# Mutating a minibinder against a DUF29 family protein

The target was a DUF29 family protein from Duganella.

Target sequence: MNDLYQSDYYVWAHRQAGLLRAGSFEQLDLEHLAAEVLDLAQQQRNELRWHVNQLLHYFLKSALYPERVSGRWLGKLYRHRRWIRKLVHEMPTMAPLLDGYINTAYAKATERLTAKARLPRSAFPEQLAHTKEHLLEQDFMPWTIISPTSTKPTR

Starting binder sequence: MTEDQADAIVTKMLEVLFAAGLSREEVRAIFEDAVESVPDPESRAAMREIFEDELDQVEDFIRGRRR

Predicted structure:
Amino acid sequence: MNDLYQSDYYVWAHRQAGLLRAGSFEQLDLEHLAAEVLDLAQQQRNELRWHVNQLLHYFLKSALYPERVSGRWLGKLYRHRRWIRKLVHEMPTMAPLLDGYINTAYAKATERLTAKARLPRSAFPEQLAHTKEHLLEQDFMPWTIISPTSTKPTR
Amino acid sequence: MTEDQADAIVTKMLEVLFAAGLSREEVRAIFEDAVESVPDPESRAAMREIFEDELDQVEDFIRGRRR
């Protein structure tokens, strides 16, 4: 049996599309087609996760370095908040995924920022102090809530 | 160039290069060569800031999307 799905995915995909258009349903590779359709949903989850990761990164950077906030960082907050709201509105069954993605994004962002700034992990709370609503609110600015965790002077 | 344009260019460059399987070192070398050809010093500085902000995140995303 020639397993085209494994050996030449490009040719497999075009063949399946041709069979669909021709109505040759009994020749369809139903198992792999069903998996591919579910992968479209995976792509949407990956996109949501990307926007959450980006949002947490710039949210925490803006809270840590309010004096460095720029139009670009503000644009990142605006765009990623908008995309998250859009994706959840269009696909509301993804809304329960947000808490897990936020927790993972917070952990990743704090890891990067502690390494880059050479801060101890204790400079950040164990869990994100802000509510999901604050994180996602279009007009909420991160520096209005986070208190400085260190008083070390900067030159 | 505007900051939004610089962000789009640098982010897309990172996506394409990591998707092509290049190492972090190879990606950095290509970026540095490309950014040195940009004549405006403010644009170069903006692109470098964006590169350092996005490098880890784009790498993680692209590699995490592929298994």

All structures and outcomes here were computed rather than measured, so every effect on binding is a prediction.

1. The first round applied Asp7→His + Glu54→Asp + Gln57→Ser to the starting binder, the initial reference. In helix 1, Asp7 had formed salt bridges with target Arg72 and Lys76. In helix 3, Glu54 had paired with the same lysine and hydrogen-bonded to target Gln54 and Tyr58, while Gln57 lay against target His57 and Arg112. The variant scored far below the reference and could not be placed reliably on the target. Removing one acid and shortening another probably weakened the charge pairing, though no single mutation could be blamed.

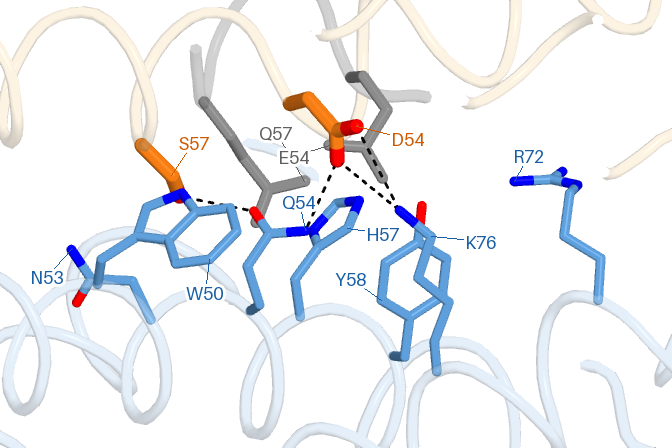
Gln57→Ser and Glu54→Asp near target Gln54, His57, Tyr58 and Lys76, with old side chains gray, new ones orange and target residues blue. Only one of the repeated predictions is pictured each time, with dashes for its possible hydrogen bonds; the text counts only contacts that most of the models share.

2. Gly64→Ser added a side chain late in helix 3, where glycine had made no lasting contact. The mutation was predicted to stabilize the complex and entered the reference. Ser64 hydrogen-bonded to target Arg49, and giving that guanidinium group a small polar partner likely accounted for the gain.

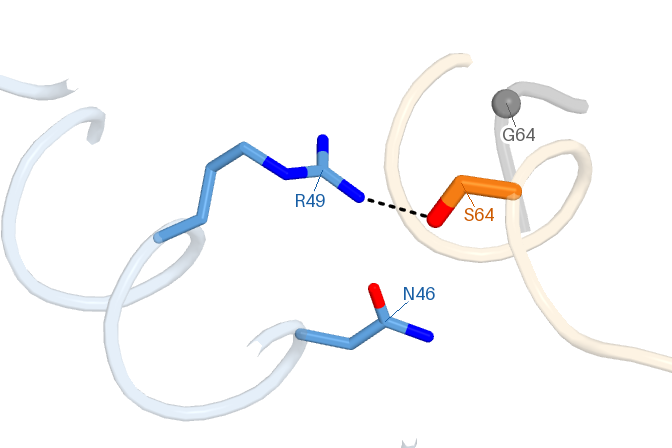
Gly64→Ser beside target Asn46 and Arg49.

3. Glu54→Tyr put an aromatic ring in place of the acid that linked target Gln54, Tyr58 and Lys76. It scored far below the reference, with no dependable binding geometry. Tyrosine can hydrogen-bond, but it is bulky and neutral, and presumably could not stand in for a carboxylate serving both polar partners and a lysine.

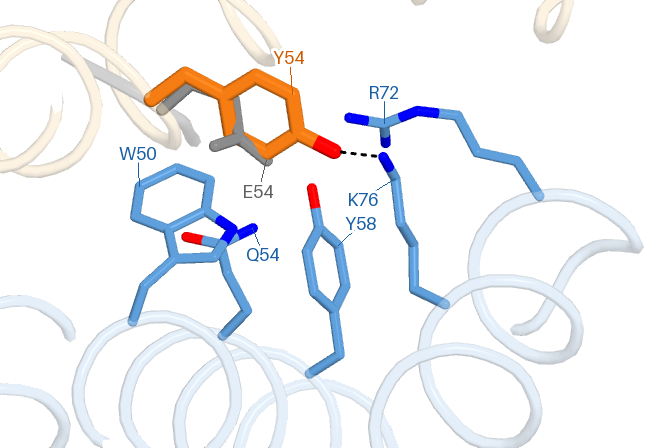
Glu54→Tyr among target Trp50, Gln54, Tyr58 and Lys76.

4. Next came Glu49→Ser + Asp53→Met + Arg66→Asn. In helix 3, Glu49 had paired with target Arg72 and hydrogen-bonded to target Trp73, while Asp53 had met target His57 and Tyr58 and formed salt bridges with target Lys61, Arg72 and Lys116. Arg66, in the binder's tail, had no regular partner. The set was predicted to destabilize the complex severely, and its placement was uncertain. Loss of negative charge opposite a basic cluster was the likeliest cause.

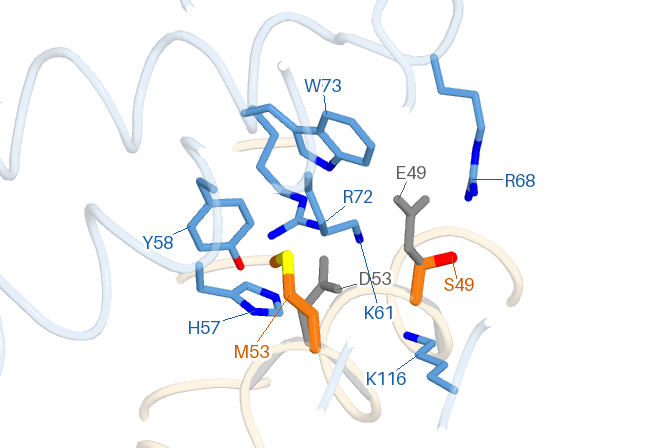
Asp53→Met and Glu49→Ser, overlaid on the earlier pose, with target Lys61, Arg72, Trp73 and Lys116.

5. Phe61→Tyr added a hydroxyl to a helix 3 ring that had rested against target Asn46 and Trp50. This design scored above the reference and replaced it. Tyr61 stayed against the tryptophan and now also lay along target Glu47, hydrogen-bonding to it. The benefit probably came from gaining a polar anchor without giving up aromatic packing.

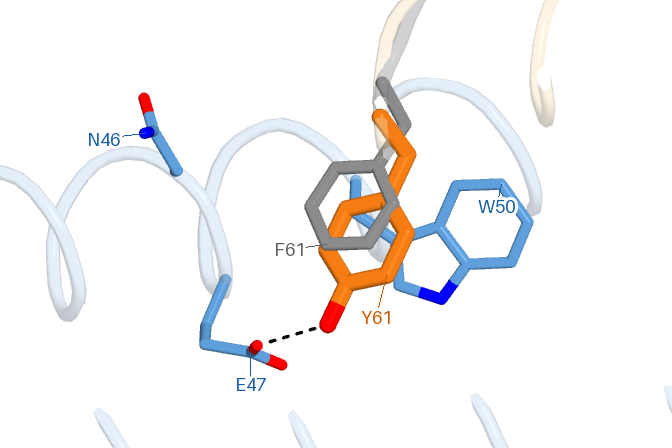
Phe61→Tyr with target Asn46, Glu47 and Trp50.

6. Asp7→Val + Asp53→Asn + Glu54→Arg changed the binder acids that together engaged target Lys61, Arg72 and Lys76. The result scored far below the reference, and no convincing bound arrangement emerged. Besides removing those carboxylates, the mutations put a positive charge where Glu54 had faced a lysine, which may have turned attraction into repulsion.

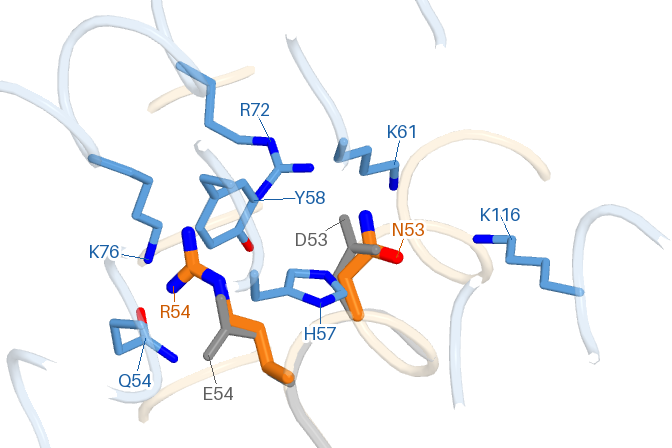
Asp53→Asn and Glu54→Arg, superimposed on the earlier pose, near target Tyr58, Lys61, Arg72 and Lys76.

7. Gln57→Thr altered a residue that had hydrogen-bonded to the backbone and side chain of target Gln54 and leaned on target His57 and Arg112. It was predicted to destabilize the complex. Thr57 retained contact only with target Gln54, without the backbone bond. Binder Val58 also left target Trp50, and binder Glu49 lost a salt bridge to target Lys61. A β-branched alcohol seemed a poor substitute for the amide's reach and bonding pattern.

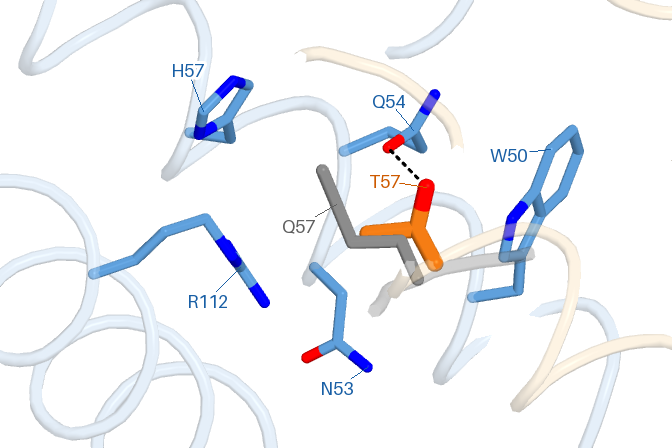
Gln57→Thr amid target Trp50, Gln54, His57 and Arg112.

8. Asp53→Gln lengthened and neutralized the side chain that had contacted target His57 and Tyr58 while bridging target Lys61 and Arg72. On its own, this mutation scored far below the reference and left the binding mode unresolved. That suggested a need for aspartate's charge, its compact shape or both, and implicated this position in rounds 4 and 6.

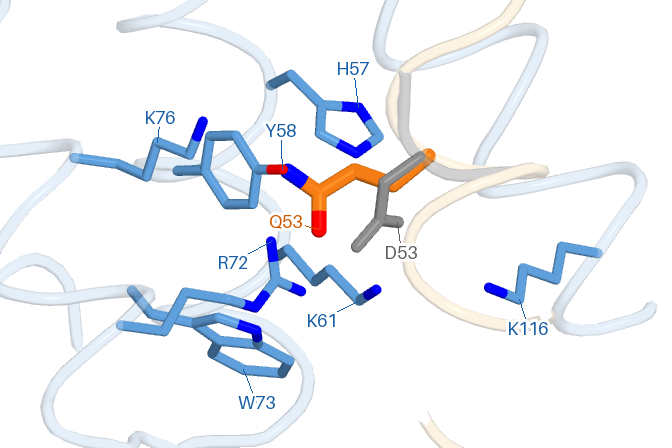
Asp53→Gln, laid over the earlier pose, with target His57, Tyr58, Lys61 and Arg72.

9. Near the start of helix 1, Glu3→His replaced a residue that had hydrogen-bonded to target Ser70 and lain along target Arg72. The prediction was a strongly destabilized complex. His3 only grazed the arginine, and packing was lost between binder Asp53 and target Tyr58, and between binder Gln57 and target Gln54. The ring may have fitted poorly enough to shift helix 3 as well.

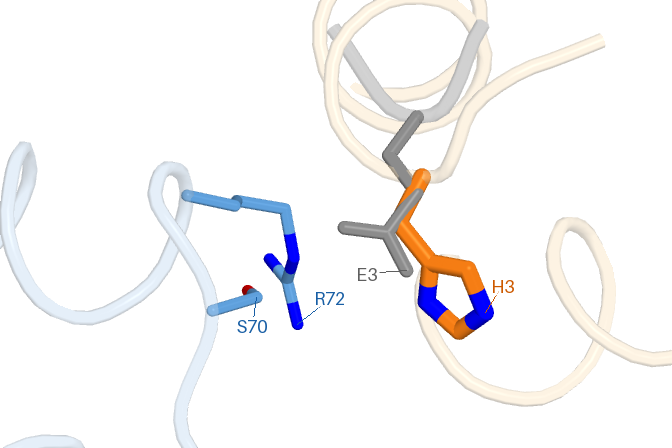
Glu3→His next to target Ser70 and Arg72.

10. Ser64→Asp introduced a charge where serine had hydrogen-bonded to target Arg49 and made a backbone hydrogen bond with target Asn46. It scored about level with the reference, so serine stayed. Asp64 kept the backbone bond and formed a salt bridge with the arginine, while binder Glu52 gained a backbone hydrogen bond with target Lys116. Either small polar residue apparently served, perhaps because desolvating the acid offset its stronger attraction.

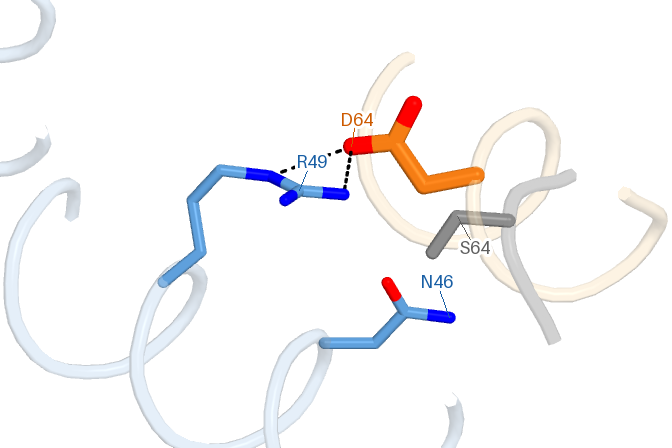
Ser64→Asp alongside target Asn46 and Arg49.

11. Asp60→Glu extended the helix 3 acid that paired with target Arg49. Predicted stability was essentially unchanged, and the mutation was not kept. Glu60 preserved that salt bridge, added one to target Lys108 and hydrogen-bonded to target Asn53, while binder Arg67 bonded to target Tyr5. The cost of ordering a more flexible side chain may have cancelled these additions.

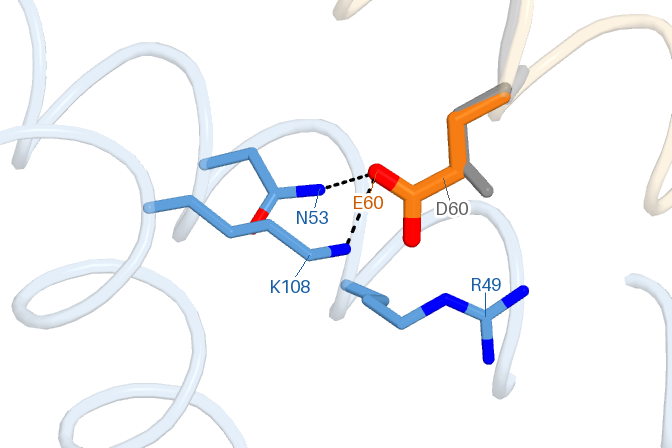
Asp60→Glu with target Arg49, Asn53 and Lys108.

12. Glu3→Met set a nonpolar chain where glutamate had engaged target Ser70 and Arg72. The variant scored below the reference. Met3 still lay against the arginine but made no bond to the serine. Despite some new contacts elsewhere, binder Glu49 lost salt bridges to target Lys61 and Arg68, and binder Asp53 lost its hydrogen bond to target His57. Packing alone appeared insufficient without glutamate's polar tip.

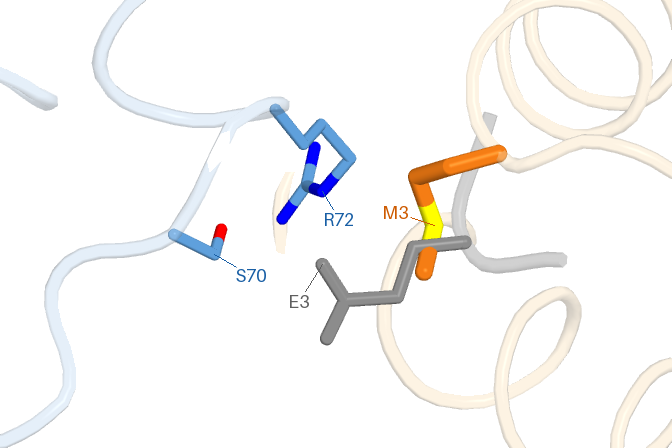
Glu3→Met beside target Ser70 and Arg72.

13. Gln57→Asn + Asp60→Ala + Ser64→Ala ran along one face of helix 3. Gln57 had contacted target Gln54, His57 and Arg112, and the other two side chains had shared target Arg49. The combination was predicted to destabilize the complex greatly and gave no trustworthy model of the interface. Stripping the arginine of both partners was a plausible cause, although the individual effects could not be separated.

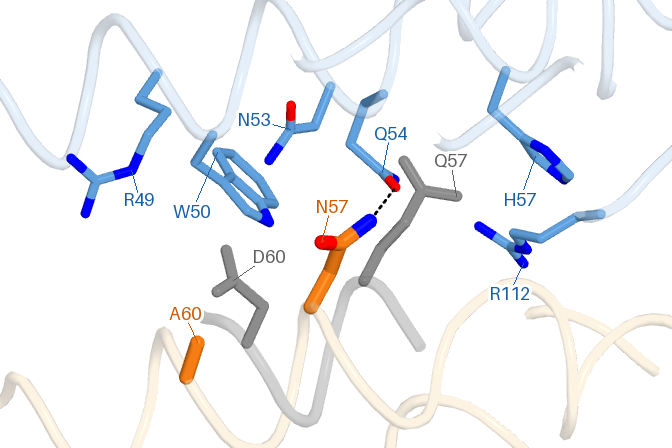
Gln57→Asn and Asp60→Ala near target Arg49, Gln54, His57 and Arg112.

14. In Asp7→Ser + Asp53→Asn + Tyr61→Phe, the two aspartates had between them paired with target Lys61, Arg72 and Lys76, and the tyrosine had met target Glu47 and Trp50. This design scored far below the reference, its position on the target unclear. Phenylalanine had been compatible with a defined interface at the start, so the missing acids probably mattered more than the missing hydroxyl.

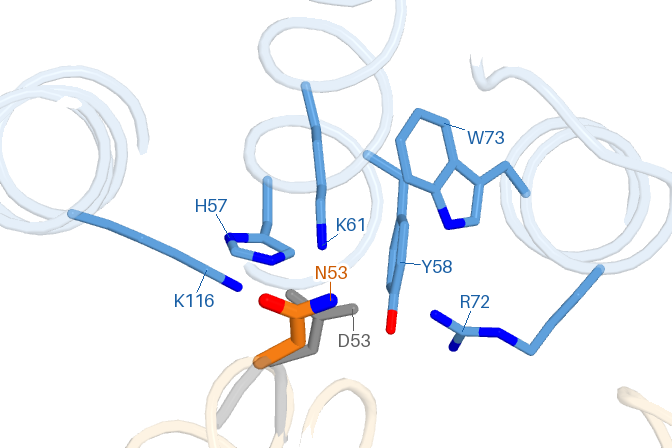
Asp53→Asn, mapped onto the earlier pose, among target His57, Tyr58, Lys61 and Arg72.

15. Glu3→Ala + Asp4→Glu + Arg67→Ile changed both ends of the binder. Glu3 had contacted target Ser70 and Arg72, Asp4 had just brushed that arginine, and Arg67 had skimmed target Tyr5. The set scored below the reference. Ala3 hardly reached target Arg72, and neither Glu4 nor Ile67 found a consistent partner. Truncating Glu3 was the natural suspect given rounds 9 and 12, but was not tested alone.

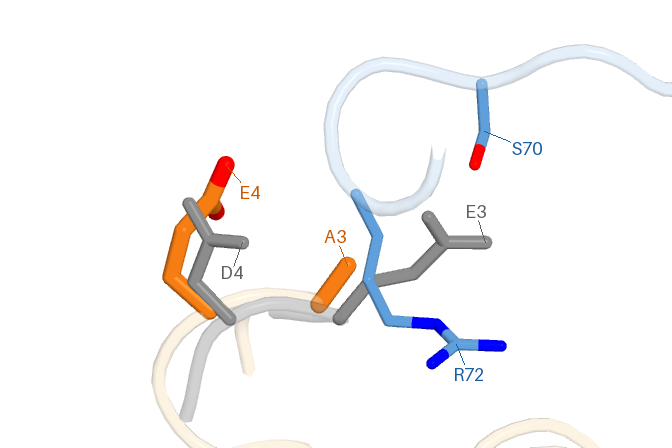
Glu3→Ala and Asp4→Glu with target Ser70 and Arg72.

16. Glu52→Asp + Asp56→Pro + Gln57→Asn reworked the middle of helix 3. Glu52 had lacked a stable contact, Asp56 had lightly touched target Arg112, and Gln57 had engaged target Gln54, His57 and Arg112. Together they were predicted to stabilize the complex, and all three were carried forward. Asp52 formed a salt bridge with target Lys116, binder Asp52 and Asp53 made backbone hydrogen bonds with target Arg112, and Pro56 nestled against that arginine. Asn57 packed against target Trp50 and Asn53, hydrogen-bonding to the latter's backbone and to target Gln54 and Lys108. Proline often bends a helix and may have improved the fit here, but the credit belonged to the set. Asparagine's acceptance also pointed toward the alanines as the trouble in round 13.

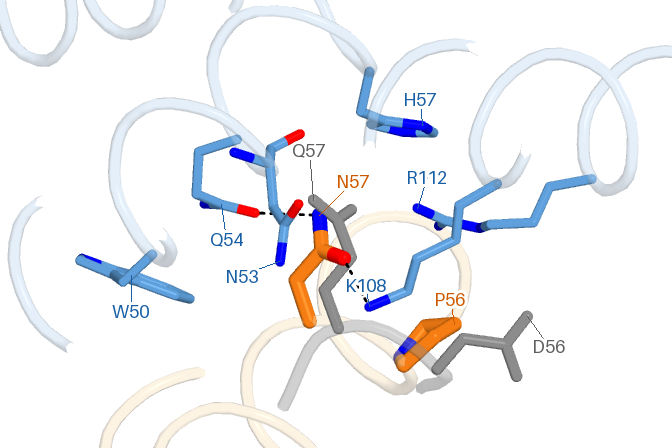
Gln57→Asn and Asp56→Pro with target Trp50, Asn53, Gln54, Lys108 and Arg112.

17. Asp60→Gly removed the side chain that formed a salt bridge with target Arg49. It scored far below the new reference. Gly60 held no contact, and although binder Glu3 and Asn57 gained interactions, binder Pro56 slipped off target Arg112 and binder Asp53 no longer packed against target His57. Losing the ion pair and loosening the helix probably both contributed.

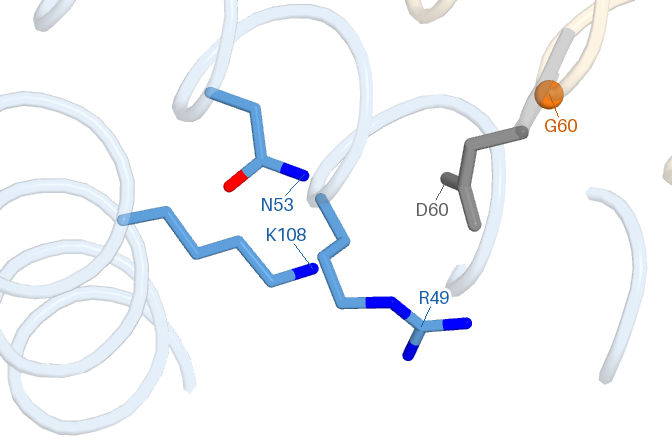
Gly replacing binder Asp60 near target Arg49, Asn53 and Lys108.

18. Leu17→Gly deleted a helix 1 side chain that had no sustained contact with the target. The variant scored above the reference and took its place. Gly17 made no lasting contact either, so the interface contacts did not explain the gain.

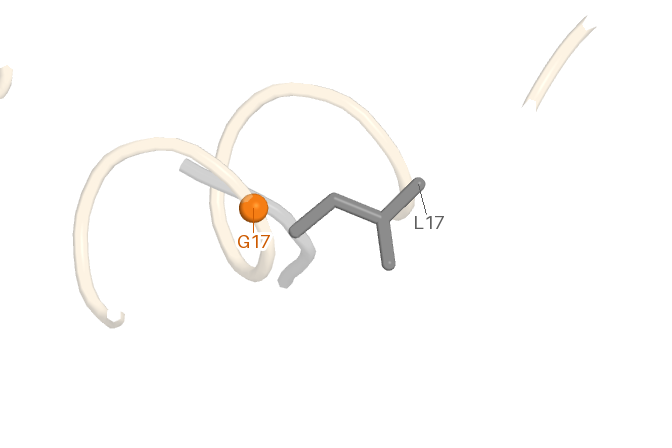
Leu17→Gly, with no target residue near enough to be drawn.

19. Ser64→Leu placed a larger, hydrophobic residue where serine had bonded to target Asn46 and Arg49. It was predicted to destabilize the complex sharply. Leu64 lay against target Asn46 and Trp50 but made neither hydrogen bond. Binder Asn57 gained contacts, while binder Glu49, Asp52 and Asp53 lost bonds to target Lys61, Arg112 and His57, respectively. The added bulk may have displaced helix 3 while depriving target Arg49 of a polar partner.

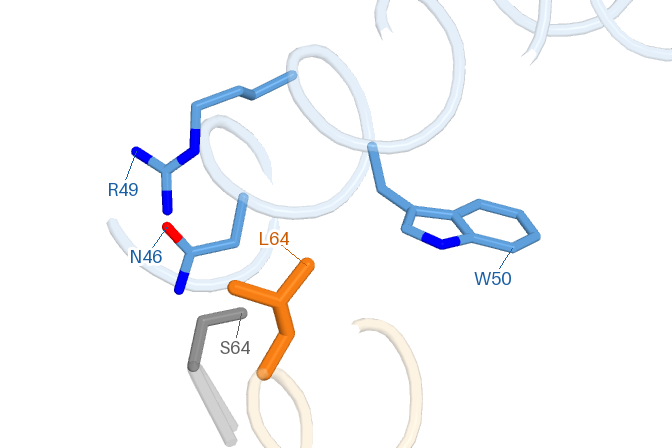
Ser64→Leu among target Asn46, Arg49 and Trp50.

The best design was the reference from round 18, carrying Leu17→Gly + Glu52→Asp + Asp56→Pro + Gln57→Asn + Phe61→Tyr + Gly64→Ser. It scored far above the starting binder, and its interface was modelled with confidence.

Final sequence: MTEDQADAIVTKMLEVGFAAGLSREEVRAIFEDAVESVPDPESRAAMREIFDDELPNVEDYIRSRRR

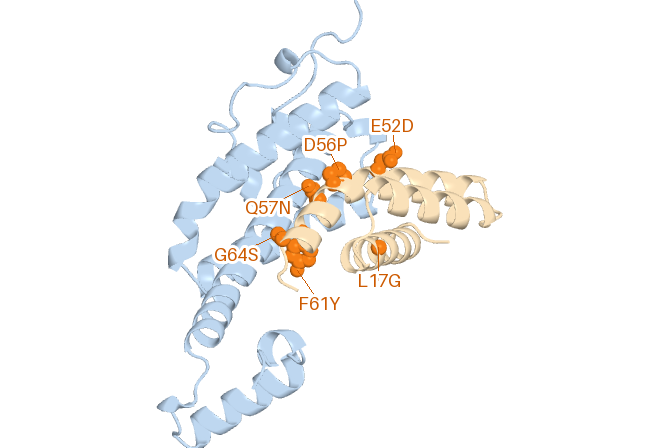
The whole final complex, with the target pale blue, the binder pale orange and side chains that differ from the start as orange spheres.

The predictions favored, above all, an acidic binder face opposite the target's basic patch. Binder Asp53 paired with target Lys61 and Arg72, and binder Glu54 with target Lys76, and the single substitution tested at each was very costly. Binder Asp7 and Glu49 extended this network, though they were mutated only in combinations. At binder position 3, beside target Arg72, glutamate was preferred to histidine or methionine.

Along the rest of helix 3, the predictions favored binder Asp52, Pro56 and Asn57 as a group, and Tyr61 for combining packing against target Trp50 with a hydrogen bond to target Glu47. Target Arg49 was best served by Asp or Glu at binder position 60 and a small polar residue, Ser or Asp, at 64. Binder Gly17 was favored for no evident interfacial reason. The binder changes to avoid were neutralizing or reversing the central acids, threonine at 57, glycine at 60 and a bulky hydrophobic residue at 64. Extra contacts alone did not ensure a more stable predicted complex, especially when existing polar bonds were lost.